A threonine on one of the target's helices sits where several side chains of the starting binder converge. Threonine has a mixed character, with a methyl group suited to nonpolar neighbours and a hydroxyl suited to polar ones. This one belongs to ATP phosphoribosyltransferase from Pseudogymnoascus, and its partner is an 86-residue minibinder. None of these binders has been made or tested, and all structures and binding effects are computed.

The target sequence is: MTSTTESTIYKLIFSVPVSHFAAVKAAVHTSGAGNFPGYTGVSFQTQGMSVFLPSGATEPNEMAETKVEVFCSGRVQAVAAVGAMKKSHPYKAVSYAVFKAENI

The starting binder is: DKILYEDFKGGYSRWEPVITDKNGDEYVFVVNAMRLDGKVYVVVTLYIEGDDDVEPDVYVVKEEEFKELLKELNKFYEKVKKKVLQ

This is the structural model for those sequences.
Amino acid sequence: MTSTTESTIYKLIFSVPVSHFAAVKAAVHTSGAGNFPGYTGVSFQTQGMSVFLPSGATEPNEMAETKVEVFCSGRVQAVAAVGAMKKSHPYKAVSYAVFKAENI
Amino acid sequence: DKILYEDFKGGYSRWEPVITDKNGDEYVFVVNAMRLDGKVYVVVTLYIEGDDDVEPDVYVVKEEEFKELLKELNKFYEKVKKKVLQ
């Protein structure tokens, strides 16, 4: 019997300080995300600047960070990727989002 | 006997044994390992199929420490297996 069930694609987007980018990316790929037939460790990343106002501060803080986008095959992989990202991430409050792709 | 592979080629490996309890619930025990920059990254996920409450454990060890980590993970797997099949 041939299964026609397809895994839904999710996109994980997160920001990470440059100093921790390699470790967090490695943990995310180790969770399974970004690994496809013929390709391992696939992601897209952009260097940027995170801007935020820390609690109690009167001026914004700016931090050089890498924005990372990685695709996950199925919800379980997406949840595992988020968890791996959070556990390896230097911040307790992590900037991230997960998007469910339409199958069109 | 062993569910974890200590010698993997290509820098990435995955083990995904499934344990089915007496109620038919499937416990999925996933171990992924990746070699990068002289380190071994290991992500362990334990979940029940269909359950969204999944939180992986992440380990980063030196290559010489990987064999000992696998021994500890195999002990953990056997403990989970016994508890689930009880």
């Amino acid at each position: 019997m041939t299964s026609t069930t397809e895994s839904t694609i999710y996109k994980l987007i997160f920001s990470v300080p440059v100093s921790h980018f390699a470790a967090v990316k490695a943990a995310v790929h180790t969770s399974g995300a970004g690994n496809f037939p013929g390709y391992t460790g696939v992601s897209f990343q952009t260097q940027g600047m995170s801007v935020f106002l820390p609690s109690g501060a009167t001026e914004p803080n700016e931090m050089a960070e890498t924005k990372v986008e990685v695709f996950c095959s199925g919800r379980v992989q997406a949840v595992a990727a988020v968890g791996a990202m959070k556990k390896s991430h230097p911040y307790k409050a992590v900037s991230y989002a997960v998007f469910k792709a339409e199958n069109i | 006997d062993k569910i974890l592979y200590e010698d993997f080629k290509g820098g990435y490996s995955r083990w995904e044994p499934v344990i089915t309890d007496k109620n038919g619930d499937e416990y999925v025990f996933v171990v992924n390992a990746m070699r990068l920059d002289g380190k071994v990254y290991v992500v362990v996920t334990l979940y029940i199929e269909g359950d969204d409450d999944v939180e992986p454990d992440v380990y980063v060890v030196k290559e010489e420490e990987f064999k000992e980590l696998l021994k500890e993970l195999n002990k953990f797997y056997e403990k989970v297996k016994k508890k689930v099949l009880q």

The threonine is T30. Its helix, which also presents A26, H29 and S31, meets binder residues N32, M34 and L36 from strand 3 and Y41 and V43 from strand 4. Another helical stretch of the target, from R75 to S88, meets binder Y47 and the segment from D52 to V58. Every mutation below is in the binder, and each variant is built on and compared with the best design so far, called the template.

V58L is predicted to be a strongly affinity-enhancing mutation. Valine at this strand 5 position rests on target A84, whereas leucine reaches target A27, K87 and S88, so its extra length probably lets it bridge the two helices. Elsewhere, binder Y12 gains contact with target T30, and binder Y41 with target A27. Binder D52 trades its salt bridge to target R75 for a backbone hydrogen bond, and binder E55 loses its salt bridge to target K87. This variant becomes the template.

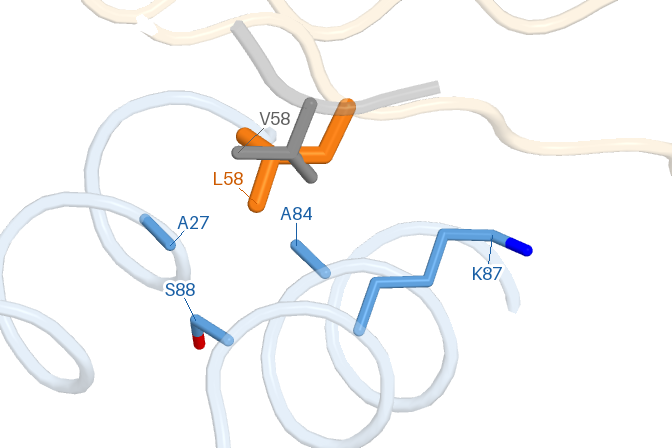
V58L beside target A27, A84, K87 and S88, with the old side chain gray, the new one orange and target residues blue. Each close-up shows one of several predicted models, with close polar atoms joined by dashes; the text goes by what most predictions agree on, which may be fewer bonds.

Benchmarked against the template, the D57F variant ranks about equally for predicted binding. The strand 5 aspartate forms a salt bridge with target K87, which phenylalanine only grazes. Binder T45 gains contact with target A80, while binder Y12 leaves target T30. The salt bridge appears dispensable, or else its loss is offset. The template keeps D57.

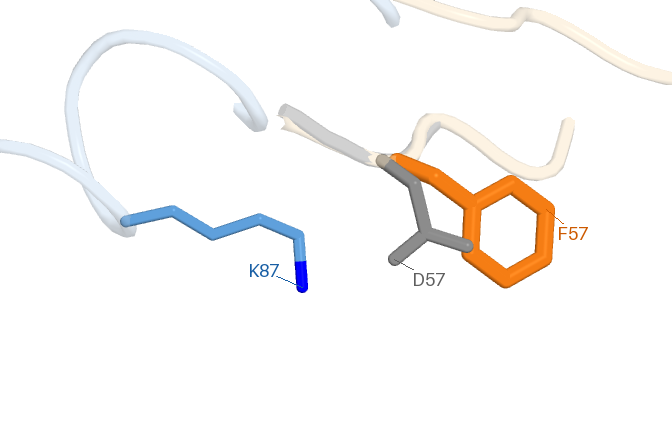
D57F beside target K87.

Versus the template, the Y41L variant is predicted to be much the weaker binder. The strand 4 tyrosine lies across target A26, A27 and T30, and with leucine there is no reliable model of the complex. A broad aromatic side chain may cover these small residues in a way that a shorter, branched one cannot.

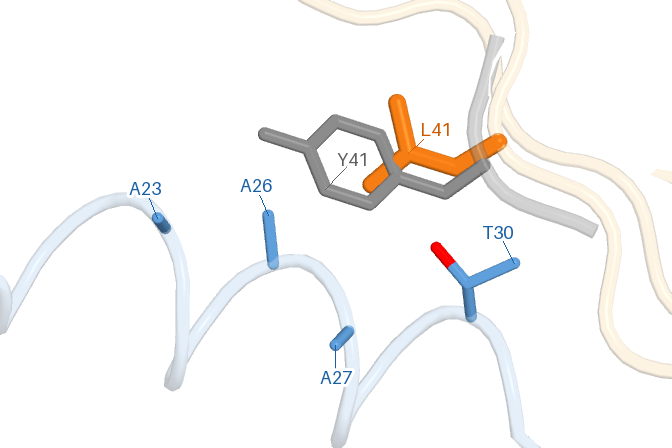
Y41L with target A23, A26, A27 and T30.

Modelled binding after V42E is far worse than that of the template. V42, on strand 4, only brushes target T30, yet the glutamate variant cannot be placed on the target with confidence. So marginal a contact does not explain the loss. Replacing a strand-favoring hydrophobic residue with a charge may disturb the binder's own sheet.

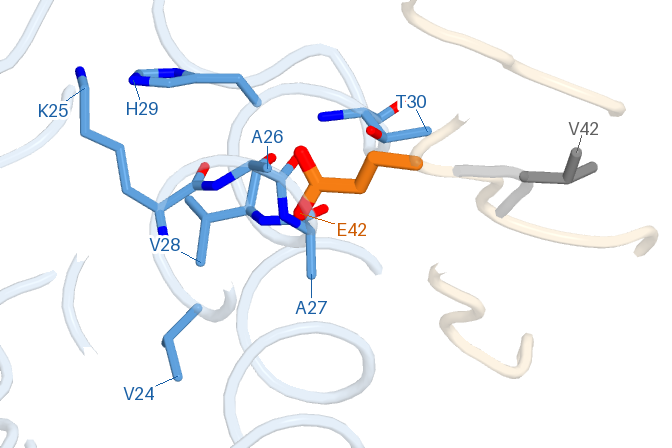
V42E laid onto the earlier design's pose, with target residues V24 through T30.

With Y41M+T45V, both on strand 4, predicted binding suffers badly. Methionine retains tyrosine's contacts with target A26, A27 and T30, and position 45 stays peripheral, grazing target A80 but no longer V76. Binder Y12 moves from target T30 to N35, and binder V54 loses target V76. Salt bridges to target R75 and K87 return, while the backbone hydrogen bond to R75 goes. Neither mutation can be blamed alone, but touching the same residues seems no guarantee of an equal fit.

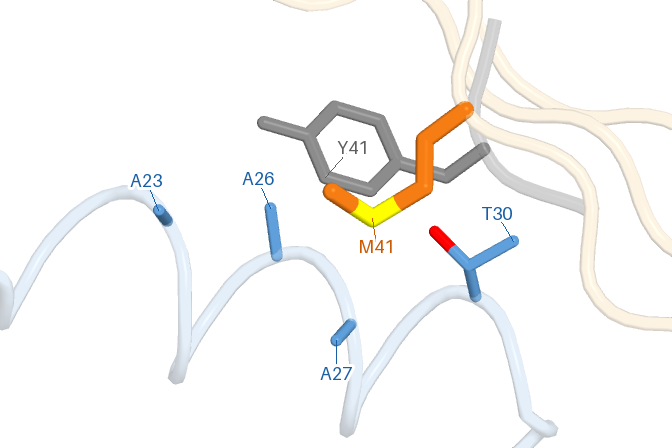
Y41M with target A23, A26, A27 and T30.

For the Y41H+V42L variant, we would expect binding far weaker than the template's. No dependable bound arrangement emerges to replace the tyrosine's contacts with target A26, A27 and T30. Histidine offers a smaller, more polar ring, and leucine favors strands less than valine does. Either could contribute, and the variant does not separate them.

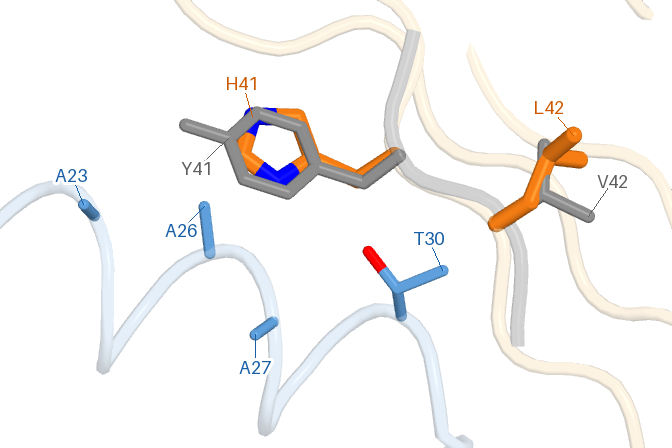
Y41H+V42L laid onto the earlier design's pose, with target A23, A26, A27 and T30.

In the modelled complex, Y12Q+Y41K is a strongly affinity-reducing change. In the template, Y12 reaches from strand 1 to target T30 and G32, so both tyrosines bear on the central threonine. With flexible polar chains in their place, the binder's position becomes uncertain. Lost aromatic packing is a plausible cause, though each mutation's share is unknown.

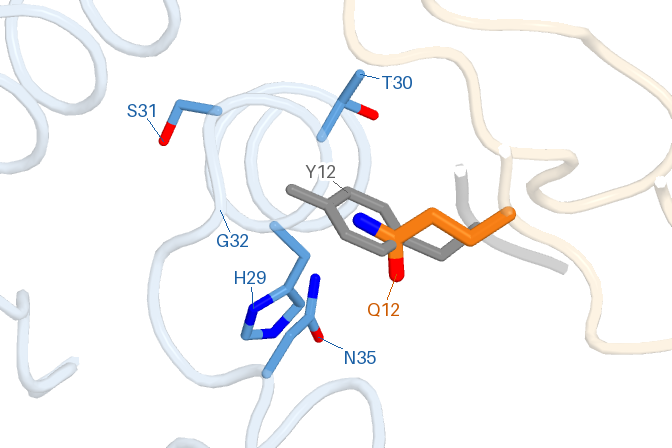
Y12Q laid onto the earlier design's pose, with target H29, T30, S31, G32 and N35.

Set against the template, the P56E variant ranks far lower for predicted binding. The strand 5 proline sits on target V79, A80 and G83, and the glutamate variant finds no convincing fit. This patch of aliphatic side chains and glycine probably offers a carboxylate little in return for the water it would shed.

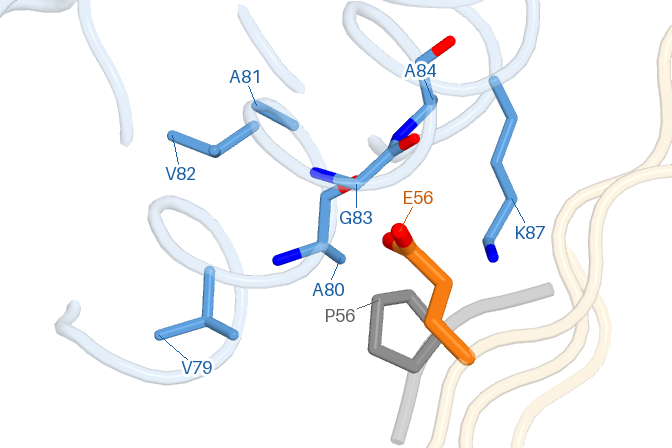
P56E laid onto the earlier design's pose, with target V79 through A84 and K87.

Compared with the template, Y47F+L58S is expected to be a far weaker binder. Y47 on strand 4 normally leans on target V76, and L58 spans target A27, K87 and S88. The variant yields no trustworthy complex. Phenylalanine preserves the ring while serine discards most of leucine's nonpolar bulk, which makes L58S the chemically larger change, but their effects are not isolated.

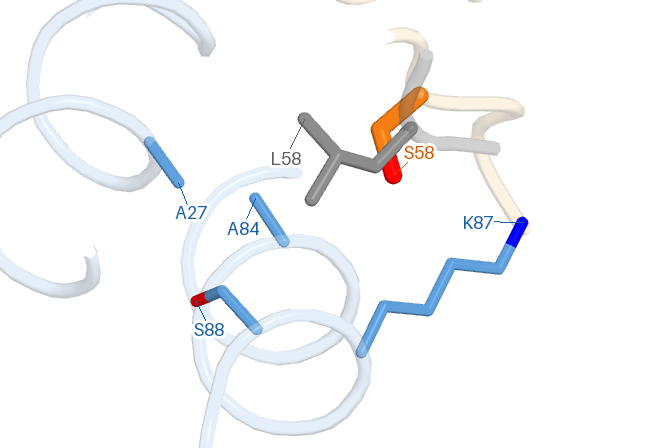
L58S with target A27, A84, K87 and S88.

Computed binding after V43Y is far poorer than the template's. The strand 4 valine fits against target T30 and S31, and tyrosine leaves the binding mode unresolved. The sheet probably lies too close to the helix here to admit a ring.

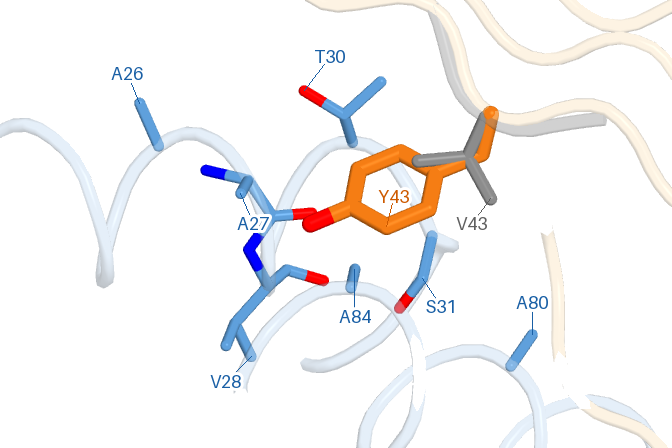
V43Y laid onto the earlier design's pose, with target residues including A27, T30, S31, A80 and A84.

With P56V, predicted binding improves. Valine touches the same target residues as proline, V79, A80 and G83. Elsewhere, binder Y12 gains a hydrogen bond to the backbone of target T30, and binder D57 loses its salt bridge to target K87. The local contacts do not explain the gain, but valine, unlike glutamate, keeps the patch nonpolar, and it may suit strand 5 better than proline does. The template now carries P56V+V58L.

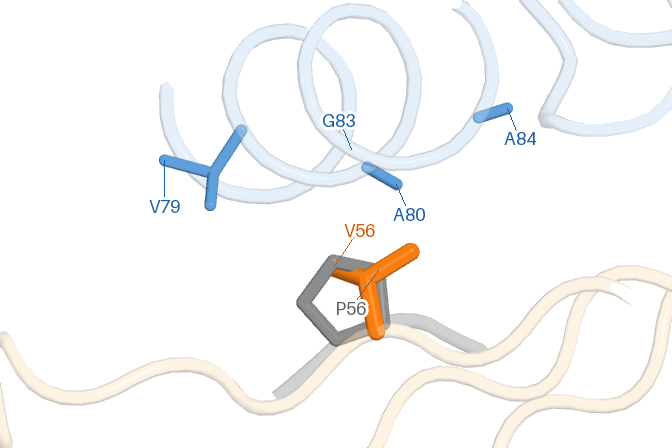
P56V with target V79, A80, G83 and A84.

For the Y41Q variant, binding is expected to be much weaker than the template's. Glutamine still lies against target A26 and T30, but replaces packing on target A27 with a hydrogen bond to its backbone. Binder Y12 also loses its hydrogen bond to target T30. A new polar link apparently does not make up for the ring's broad surface.

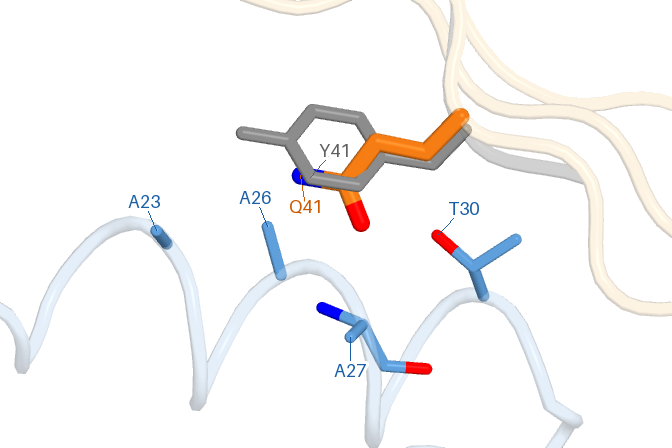
Y41Q with target A23, A26, A27 and T30.

V43H is computed to be a sharply affinity-reducing mutation. Where valine nestles against target T30 and S31, histidine gives no credible bound structure. The result matches that for tyrosine and strengthens the inference that this position has room only for a compact side chain.

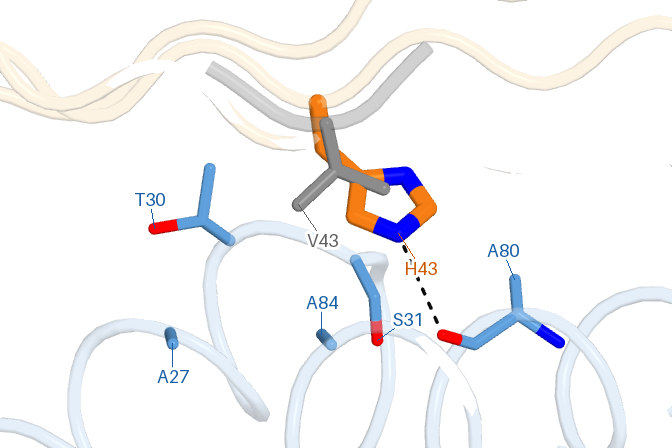
V43H with target A27, T30, S31, A80 and A84.

Benchmarked against the template, the L36V+V54I variant ranks higher for predicted binding. On strand 3, leucine only skims target A26, whereas the shorter valine settles onto it, and binder M34 gives up its own contact there. In the loop before strand 5, isoleucine keeps valine's partners, target V76 and V79, while adding a carbon. Better seating of the strand or fuller nonpolar packing by the loop could account for the gain. Both mutations pass into the template, their separate contributions unknown.

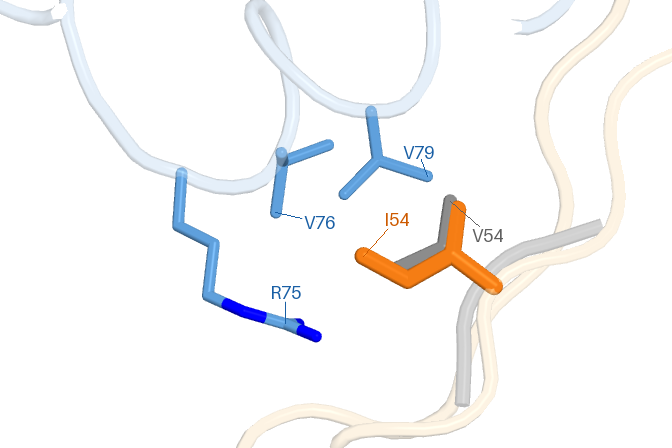
V54I with target R75, V76 and V79.

Versus this template, the N32F variant is predicted to be the weaker binder. The strand 3 asparagine touches target T30 and hydrogen-bonds to the backbone of T30 and S31. Phenylalanine spreads over target T30, S31 and G32 but cannot form those bonds. Backbone groups at the end of a helix often lack partners within it, which probably makes an amide more useful here than added nonpolar surface.

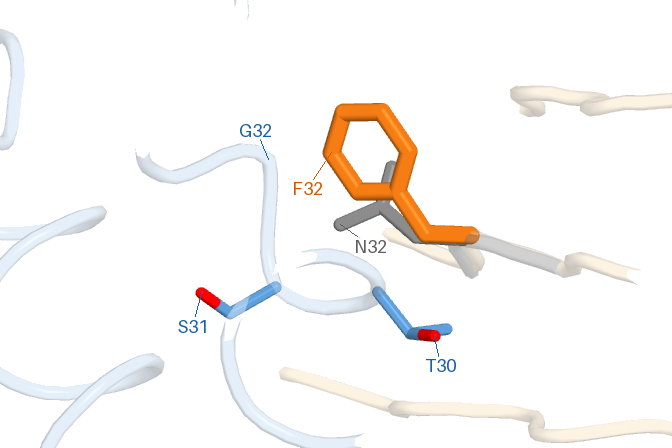
N32F with target T30, S31 and G32.

Predicted binding after Y41R is worse than that of the template. Arginine keeps only target T30 among tyrosine's partners, and the binder shifts on the target. Binder V43 and T45 gain contact with target A84 and A80, respectively. Binder N32 now rests on target S31, having lost its hydrogen bonds and its packing against target T30. The tyrosine may therefore help hold neighbouring residues in register, besides covering its own patch.

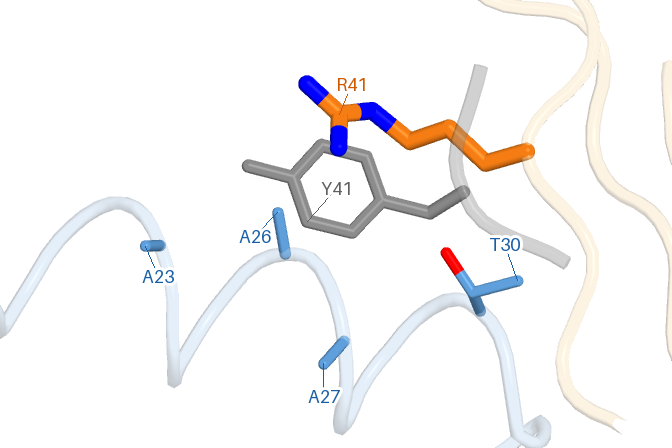
Y41R with target A23, A26, A27 and T30.

With M34L, modelled binding is essentially unaffected. Leucine on strand 3 retains methionine's contacts with target H29 and T30 and adds target A26, which binder V36 relinquishes. The neighbours seem to exchange a contact without net benefit, and the template keeps M34.

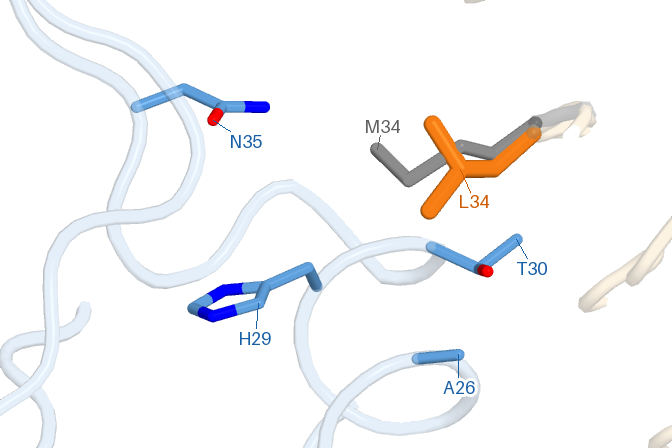
M34L with target A26, H29, T30 and N35.

For the E26Q variant, we would expect binding on par with the template's. Neither glutamate nor glutamine at this strand 3 position makes lasting contact with the target, so removing the charge probably matters little to the interface. The template is unchanged.

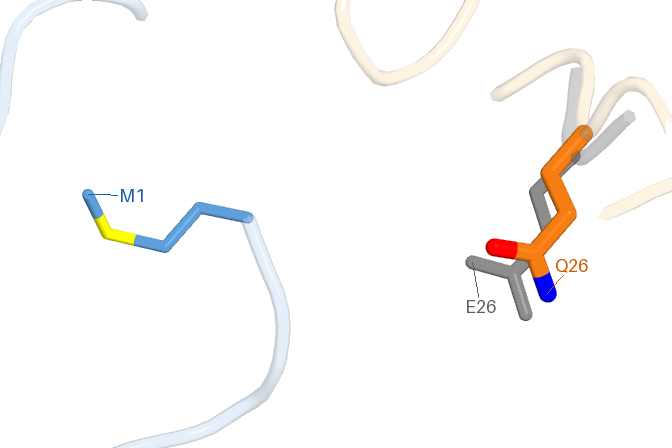
E26Q with target M1.

The best design overall is L36V+V54I+P56V+V58L, which has a confidently modelled interface and is predicted to bind far better than the starting binder.

Its sequence is: DKILYEDFKGGYSRWEPVITDKNGDEYVFVVNAMRVDGKVYVVVTLYIEGDDDIEVDLYVVKEEEFKELLKELNKFYEKVKKKVLQ

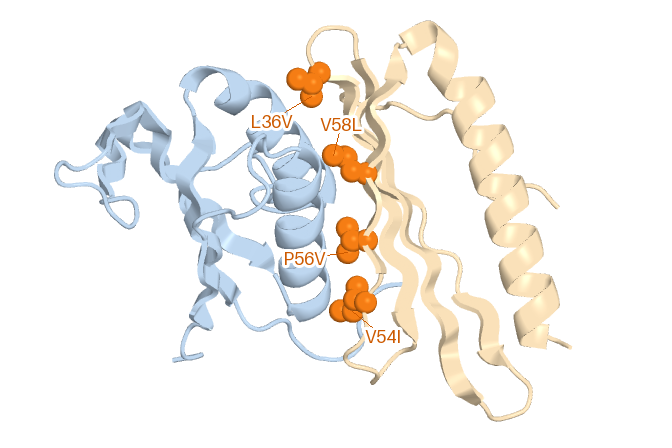
The whole final complex, with the target pale blue, the binder pale orange and side chains that differ from the start as orange spheres.

The predictions favor a binder that surrounds target T30 with closely fitted side chains. Binder position 41 prefers tyrosine, lying across target A26, A27 and T30, and every variant that replaces it fares worse. Binder position 43 prefers a compact valine, and position 32 an asparagine that can hydrogen-bond to the target backbone. Binder Y12 adds another ring against the threonine, while position 34 accepts methionine or leucine.

Along the other helix, the predictions favor aliphatic side chains: valine at binder position 56 over target V79, A80 and G83, and leucine at 58 reaching between the helices. Binder I54 and V36 are favored as a pair. Binder Y47 and D52 cover target V76 and R75, though neither is varied alone, and salt bridges to target K87 appear expendable. The changes to avoid, by these predictions, are rings at binder positions 32 and 43, glutamate at 42 or 56, and loss of the tyrosine at 41.